# Mutating a nanobody against citrate lyase acyl carrier protein

The target is citrate lyase acyl carrier protein from Phytoplasma.

Target sequence: MINNNKSNPIIKRAFCGSLNSSDCLVTIEPNLADIIQIFIQSPFEKQFGEQMRTLTLKILKDNNVTSCKVLIQDQGALEIVLKSRILVALERSKS

Starting nanobody, numbered sequentially along its chain: DVQLVESGGGLVQPGGSLRLSCAASESIAGVDMMAWYRQGPGEQRELVAVILTKGRTLYADSVKGRFTISRDNAKNMVYLLMSNLRPEDTAVYYCNRDRKEPWGQGTQVTVSS

Backbone model:
């Protein structure tokens, strides 16, 4: 028997970042569906899209998010930049 | 505009430690991201450490396990404790909120035998 994990719901639309070179803009919002949906817009999507999606999903799951829509508008962000934008946007979405 | 003054740099031997300080001109208690960046000779400024309002920290792979970012909201300070320093850590170190102008003058860290 599997115990329910604590959920940490997204309450409102929030964002962090910019569309400047080497940055990304991350938007998180509530999802009426009970799933996580991740949308990626990047000139490097073929090369790094799966990696960005996997990273984003891991961050959301580690923070007990079970439902949201995430839009990532990437302009060449390094991993630490993407992680920081996701975490800040997530925190802003709970207030 | 928030002014940021970095200090604590210097010349240190490989394997040594330094603690950098960043004094902010305005309250940072409500600022949800503070960070340290560095710029080596001939290189672009790179993000090395981040601290969020709830104390969560992130590090670039090149410094993970050796650097520690912290903040003291009461003193309006951000710190970077650097240990086991390497010549590759030689750079001017900058503190910033979110890549926002103006940048401070930075503090030079030089790691050399």
């Amino acid at each position: 028997m599997i115990n329910n994990n604590k959920s940490n719901p997204i309450i409102k639309r929030a964002f962090c970042g910019s569309l400047n070179s080497s940055d990304c803009l991350v938007t998180i919002e509530p999802n009426l569906a009970d799933i996580i949906q991740i949308f990626i817009q990047s000139p490097f999507e073929k090369q790094f899209g799966e990696q960005m999606r996997t990273l984003t999903l891991k961050i959301l799951k580690d923070n007990n998010v079970t439902s949201c829509k995430v839009l990532i508008q990437d302009q060449g962000a390094l991993e630490i930049v993407l992680k920081s934008r996701i975490l800040v946007a997530l925190e802003r979405s709970k207030s | 505009d928030v002014q940021l003054v970095e200090s604590g740099g210097g010349l240190v031997q490989p394997g040594g430690s330094l603690r950098l300080s960043c004094a902010a001109s305005e309250s940072i208690a409500g600022v949800d991201m503070m960070a340290w960046y560095r710029q080596g000779p001939g290189e672009q400024r790179e993000l090395v450490a981040v601290i969020l309002t709830k104390g969560r920290t992130l590090y670039a792979d090149s410094v993970k396990g050796r650097f520690t970012i912290s903040r003291d909201n009461a003193k309006n300070m951000v710190y970077l404790l650097m240990s086991n320093l390497r010549p590759e850590d030689t750079a001017v170190y900058y503190c910033n909120r979110d890549r926002k102008e103006p940048w401070g003058q930075g503090t030079q860290v030089t790691v050399s035998s």

All structures and changes in binding described here are computed predictions, and none is a measurement.

## Mutant 1

Problem: In the binder's CDR3, D98 forms a salt bridge with target R85, and R99 hydrogen-bonds to the backbone of target S22. What do D98E and R99D do?

Solution: The modelled interaction gets stronger, and this mutant becomes the incumbent, the design that further mutations build on. E98 forms a salt bridge with target R92 and a backbone hydrogen bond to R85, while binder M33 and V50 gain contacts with target S84 and I80, respectively. These gains may outweigh placing D99 near the target's similarly charged D23.

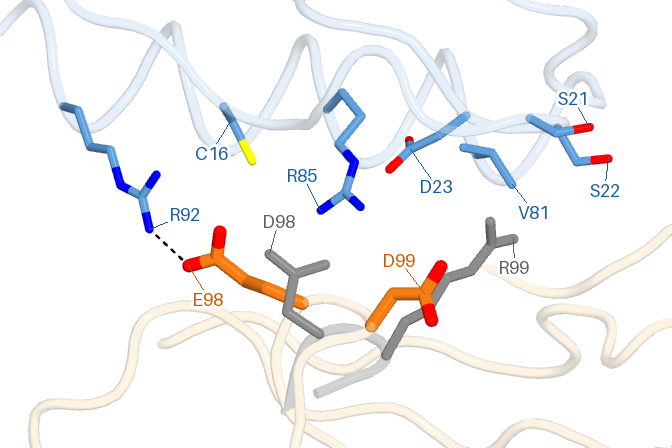
D98E and R99D near target S22, D23, R85 and R92, with old side chains gray, new ones orange and target residues blue. Only one of the repeated predictions is pictured each time, with dashes for its possible hydrogen bonds; the text follows the consensus of the predictions, so the two can differ.

## Mutant 2

Problem: Binder V50, in CDR2, rests against target I80 and S84, while E98 engages target R85 and R92. How does V50A with E98M fare?

Solution: It ranks far lower and is dropped. A50 only grazes S84. M98 contacts S84 and R85 and keeps the backbone hydrogen bond, while binder D99 leaves target D23 and takes over the R92 bridge. That exchange apparently cannot offset a smaller side chain at 50 and an uncharged one at 98.

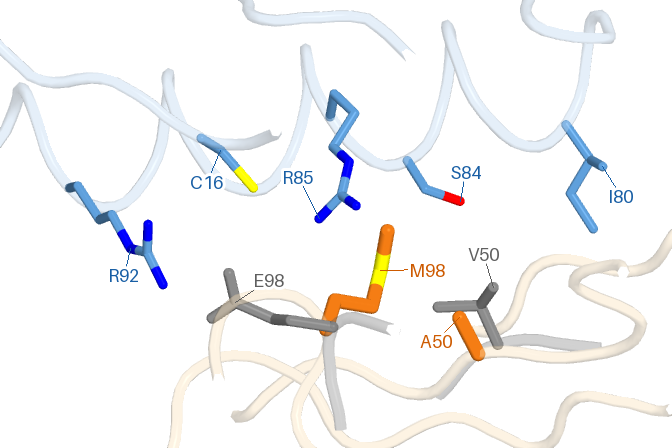
V50A and E98M with target I80, S84, R85 and R92.

## Mutant 3

Problem: Binder M33, in CDR1, touches target S84 and V88, and L58, in CDR2, lies across target I80, K83, S84 and L87. What follows from M33Y and L58W?

Solution: Predicted affinity falls sharply, so the incumbent stays. The mutant cannot be placed reliably on the target. One or both aromatic rings may be too bulky to fit against this helix.

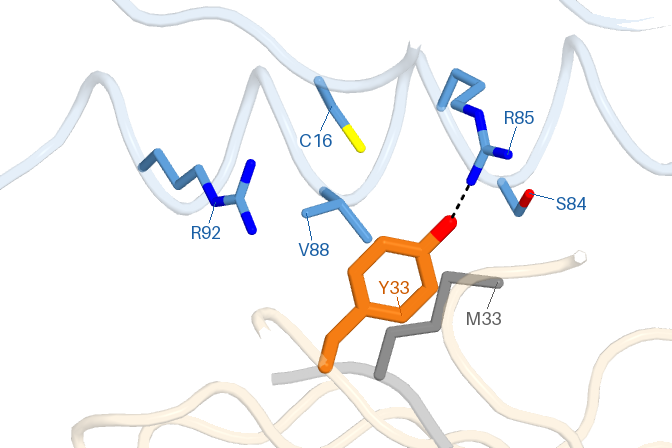
M33Y beside target S84, R85 and V88.

## Mutant 4

Problem: Binder Y59, in CDR2, brushes target I80, and E98 bonds with target R85 and R92. What happens with Y59R and E98N?

Solution: The pair is far inferior by the score and is discarded. With the binding geometry uncertain, no new contacts can be named. Neutral asparagine cannot form the R92 salt bridge, a plausible cost, though Y59R may also contribute.

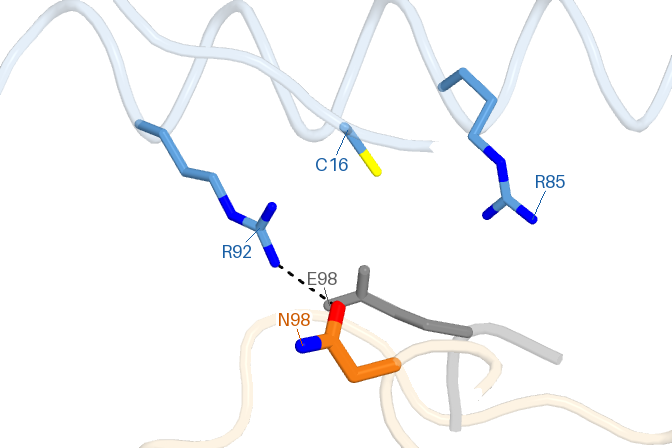
E98N near target C16, R85 and R92.

## Mutant 5

Problem: Binder D32, in CDR1, and E98 both form salt bridges with target R92. What is the effect of D32G and E98D?

Solution: This mutant is expected to be a much weaker binder and is not kept. No dependable complex emerges. Removing one acid and shortening the other could leave R92 without a well-placed partner.

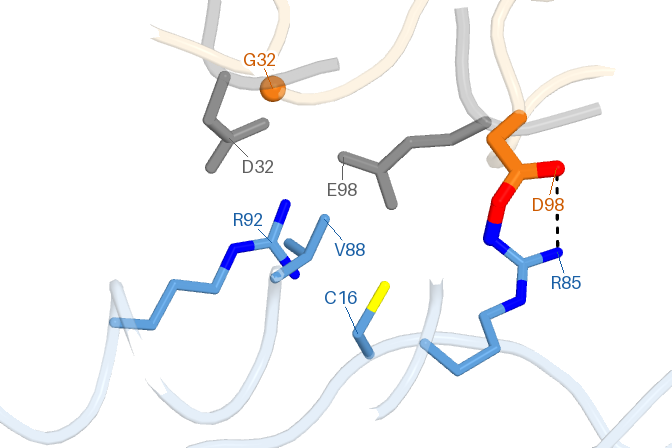
D32G and E98D with target R85, V88 and R92.

## Mutant 6

Problem: Binder D32 pairs with target R92, and R56, in CDR2, leans on target L87. Where do D32E and R56T leave the design?

Solution: It ranks higher, and both mutations join the incumbent. E32 keeps the salt bridge and also nestles against target V88 and R92. T56 hardly reaches L87, and binder K100 now sits near the like charge of R92. Glutamate's extra methylene may improve the fit, but the two mutations are not tested separately.

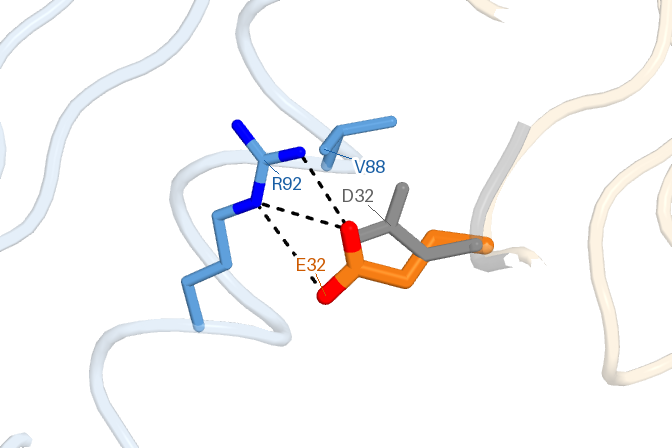
D32E beside target V88 and R92.

## Mutant 7

Problem: Binder M33 contacts target S84 and V88, while D99 lies near target D23. What comes of M33N and D99E?

Solution: The modelled interaction gets much weaker, and the incumbent holds. N33 retains only V88, and binder V50 loses target I80. E99 gains a salt bridge with target R85 but remains near D23. The lost nonpolar contact probably matters more than the added charge pair.

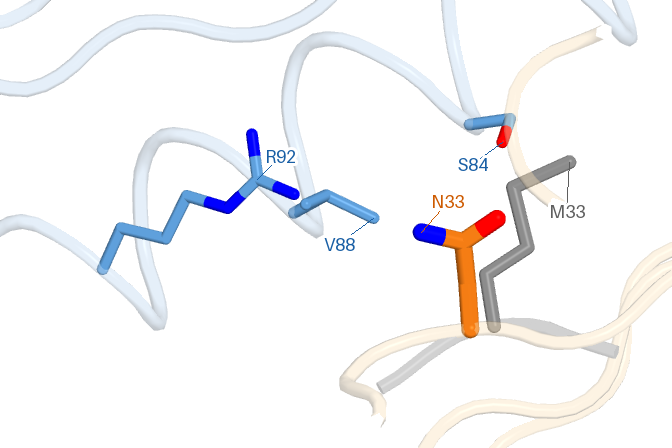
M33N with target S84, V88 and R92.

## Mutant 8

Problem: Binder E32 lies against target V88 and R92, and both E32 and E98 bridge to R92. What if E32D and E98D shorten these acids?

Solution: Predicted affinity falls steeply, so both glutamates stay. D32 keeps its bridge and the V88 contact but no longer fits snugly against R92, while D98 switches to target R85. Because the charges are unchanged, reach is the likely issue.

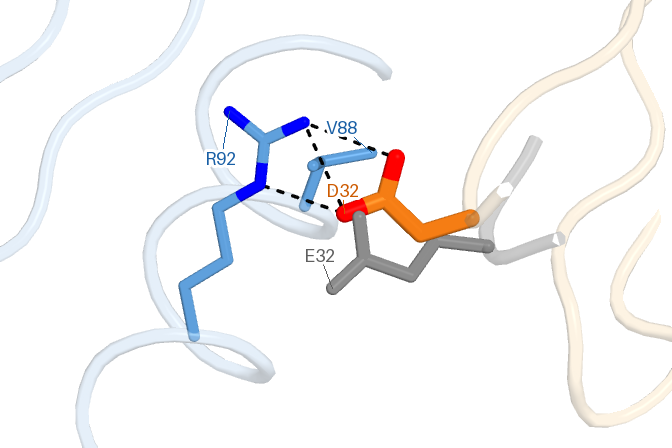
E32D next to target V88 and R92.

## Mutant 9

Problem: In the binder's CDR2, L52 sits against target L87 and Y59 skims target I80. How do L52Y and Y59F compare with the incumbent?

Solution: They rank far lower and are set aside. The model finds no trustworthy arrangement for the complex. Tyrosine may suit the space beside L87 less well than leucine, although an effect of Y59F cannot be excluded.

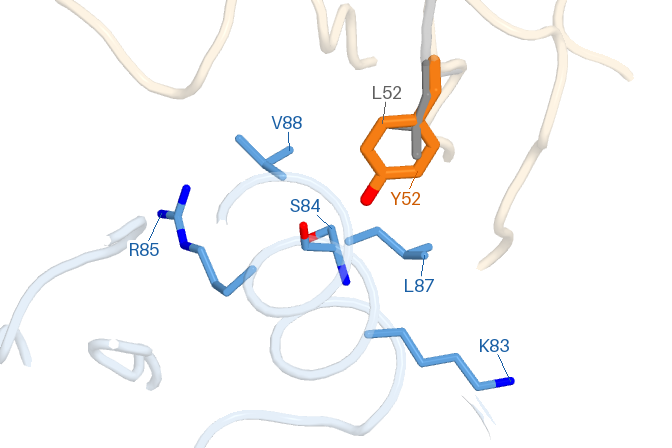
L52Y, laid onto the earlier design's pose, with target S84, L87 and V88.

## Mutant 10

Problem: Binder E32 touches target V88 and shares target R92 with E98 as a salt-bridge partner. What do E32P and E98N bring?

Solution: A much weaker binder is expected, and neither mutation is carried forward. Its position on the target is unresolved. Losing both acids around R92 is a likely cause, and proline might also distort CDR1.

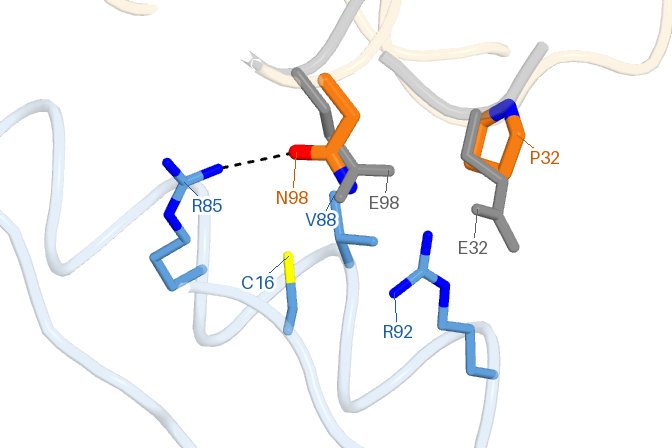
E32P and E98N near target R85, V88 and R92.

## Mutant 11

Problem: Binder E32 contacts target V88 and R92, and L52 contacts target L87. How does the design respond to E32R and L52D?

Solution: By the score it is far inferior, leaving the incumbent in place. The new contacts cannot be predicted with confidence. In the incumbent's geometry, R32 would face another arginine and D52 would bring a charge to a hydrophobic leucine, both presumably unfavorable.

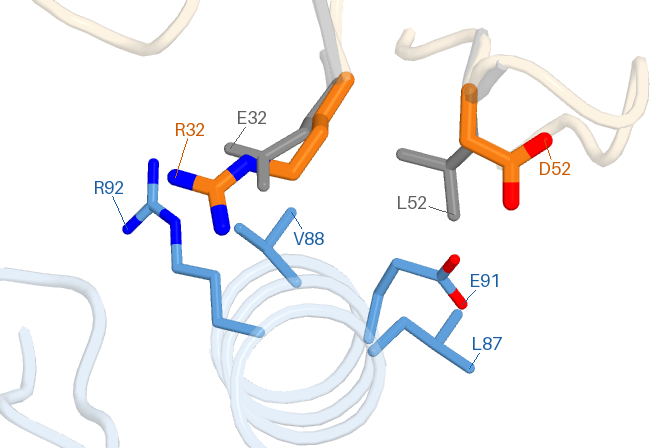
E32R and L52D, overlaid on the earlier design's pose, with target L87, V88, E91 and R92.

## Mutant 12

Problem: Binder L52 meets target L87, while Y59 makes glancing contact with target I80. What results from L52I and Y59H?

Solution: Predicted affinity is essentially unchanged, and the incumbent is retained. I52 still meets L87, and H59 remains at the fringe of I80. An aliphatic side chain of the same size seems to serve equally well at 52.

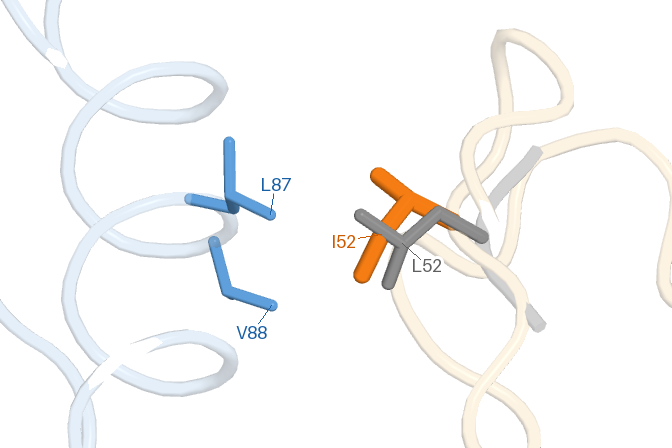
L52I beside target L87 and V88.

## Mutant 13

Problem: With binder L52 still on target L87 and Y59 at the edge of target I80, what do L52F and Y59M do?

Solution: The mutant ranks far lower and is rejected. F52 touches L87, M59 grazes I80, and binder A60 gains contact with I80. However, binder V50 loses target S84, L58 loses L87, and binder D61 approaches the like charge of target E79. The larger ring may shift CDR2 out of its seat, consistent with the tyrosine result.

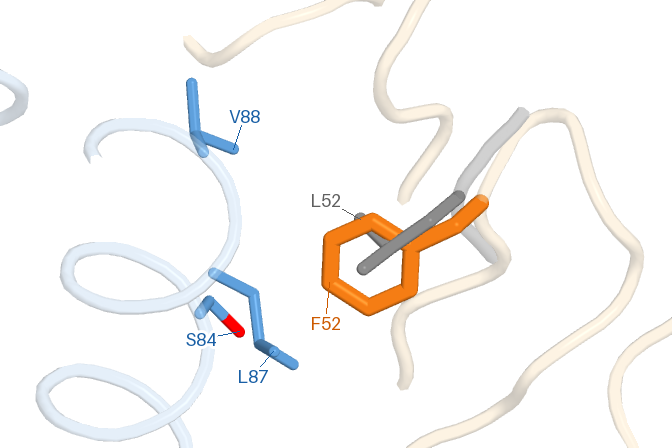
L52F with target S84, L87 and V88.

## Mutant 14

Problem: Binder T53, in CDR2, has no consistent target contact, and K100, in CDR3, lies near the positive target R92. What is the outcome of T53R and K100L?

Solution: Predicted affinity rises, making this the incumbent. Neither new side chain makes a lasting contact. Binder E98 regains its backbone hydrogen bond to target R85, while E32 gives up R92 and sits near the negative target E91. Relief of the K100 repulsion may help, but these mixed changes do not fully explain the gain.

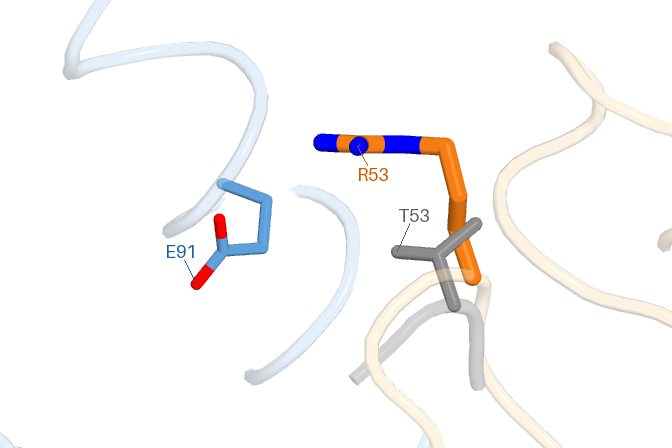
T53R shown with target E91.

## Mutant 15

Problem: Binder M33 rests on target S84 and V88, whereas L100 has no regular partner. How do M33R and L100H perform?

Solution: The modelled interaction gets far weaker, and both are dropped. R33 keeps V88 and hydrogen-bonds to S84 but brings positive charge close to target R85, while H100 stays unengaged. Binder D99 bridges to R85, yet V50 loses target I80 and S84, and E98 loses its hydrogen bond. A long, charged residue at 33 probably disrupts the neighboring fit.

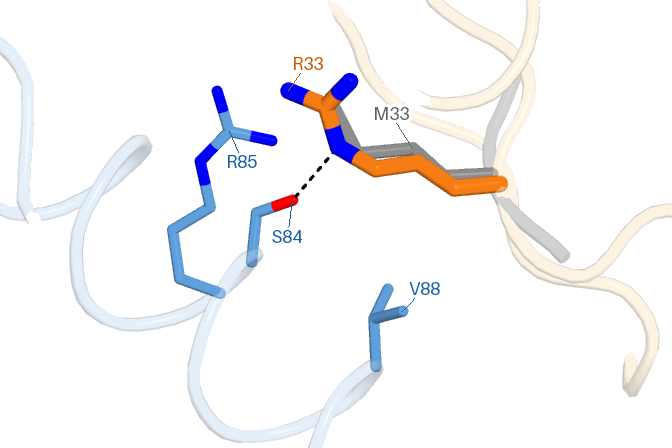
M33R near target S84, R85 and V88.

## Mutant 16

Problem: Binder L52 adjoins target L87, and E98 links to target R85 and R92. What happens under L52P and E98D?

Solution: The incumbent stays, as this mutant is greatly inferior by the score. Its binding mode is uncertain. Proline could bend CDR2 away from L87, and aspartate may fall short of R92.

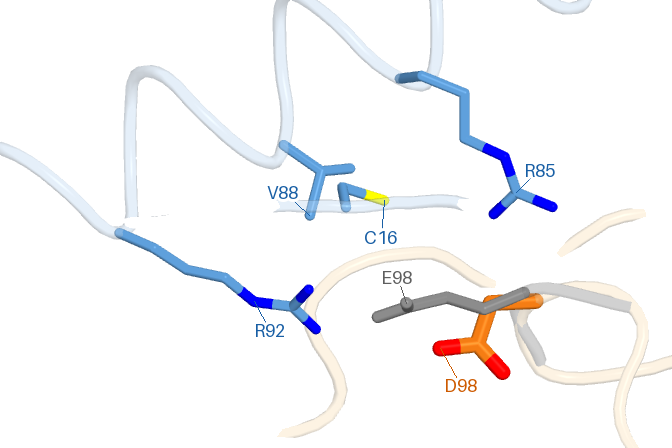
E98D, placed on the earlier design's pose, with target R85, V88 and R92.

## Mutant 17

Problem: Binder E32 now touches target V88 and the like-charged E91, while E98 holds target R85 and R92. What do E32Y and E98P change?

Solution: Predicted affinity falls a long way, and neither is adopted. Y32 contacts V88, E91 and R92, but P98 merely skims R85. Binder R53 replaces K54 as the salt-bridge partner of E91, and D99 pairs with R85. Proline has neither a charge nor a backbone NH, so the loss of E98's bonds is a likely cause.

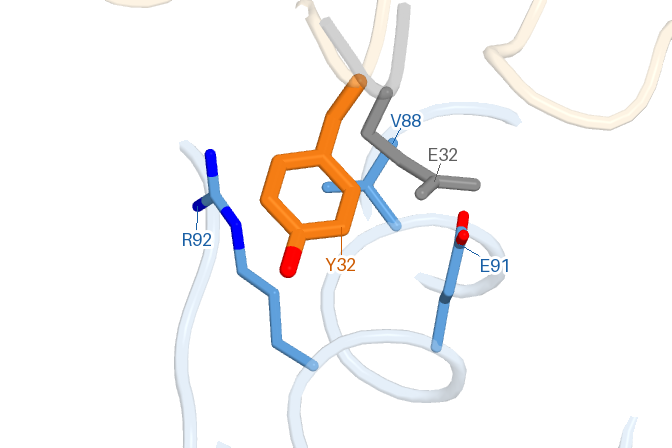
E32Y beside target V88, E91 and R92.

## Mutant 18

Problem: Binder V50 contacts target I80 and S84, and D99 sits near the negative target D23. Where do V50P and D99Q rank?

Solution: They rank lower, so the incumbent stands. P50 keeps both contacts, and neutral Q99 lightly touches target D23 and R85, but binder M33 loses S84. Backbone strain from proline may cost more than removing the repulsion returns.

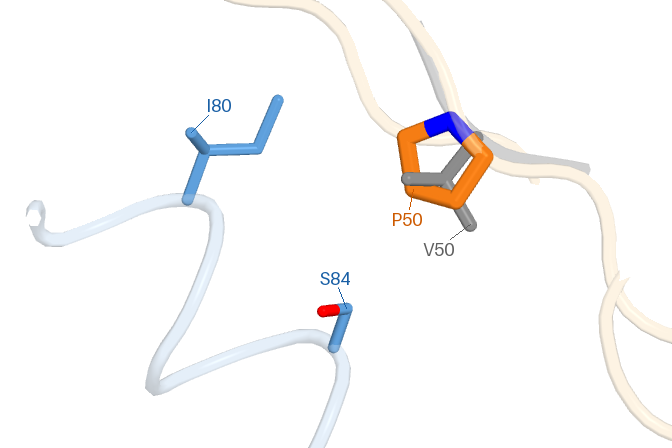
V50P with target I80 and S84.

## What does this target want from a binder?

The best design overall is mutant 14, which carries D32E, T53R, R56T, D98E, R99D and K100L. It ranks far higher than the starting nanobody, and its interface is predicted with confidence.

Final sequence: DVQLVESGGGLVQPGGSLRLSCAASESIAGVEMMAWYRQGPGEQRELVAVILRKGTTLYADSVKGRFTISRDNAKNMVYLLMSNLRPEDTAVYYCNREDLEPWGQGTQVTVSS

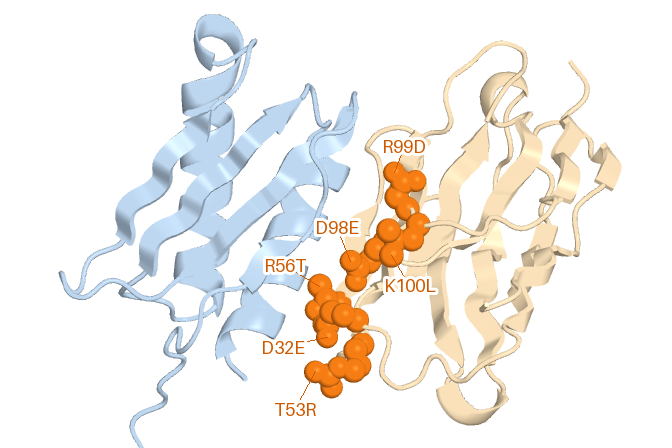
The whole final complex, with the target pale blue, the binder pale orange and side chains that differ from the start as orange spheres.

The predictions favor medium-sized, nonaromatic hydrophobic side chains along the target's helix. Binder framework residue L47 covers target I80 and V81, V50 meets I80 and S84, and L58 spans I80, K83, S84 and L87. Methionine at binder position 33 suits target S84 and V88, and leucine or isoleucine at 52 suits target L87.

Around this patch, they favor glutamate at binder position 98, long enough to reach target R92, and glutamate at 32, which lies against target V88. Binder K54 supplies a salt bridge to target E91, and a neutral residue at 100 avoids repelling R92. Binder D99 appears tolerated despite its closeness to target D23.

The predictions disfavor aromatic or charged residues at 33 and 52, asparagine at 33, alanine or proline at 50, and shortening or neutralizing E98. Every mutant that introduces a proline ranks lower, and a new salt bridge does not rescue those that lose hydrophobic contact with the helix. Because all mutations come in pairs, these preferences for individual positions remain inferences.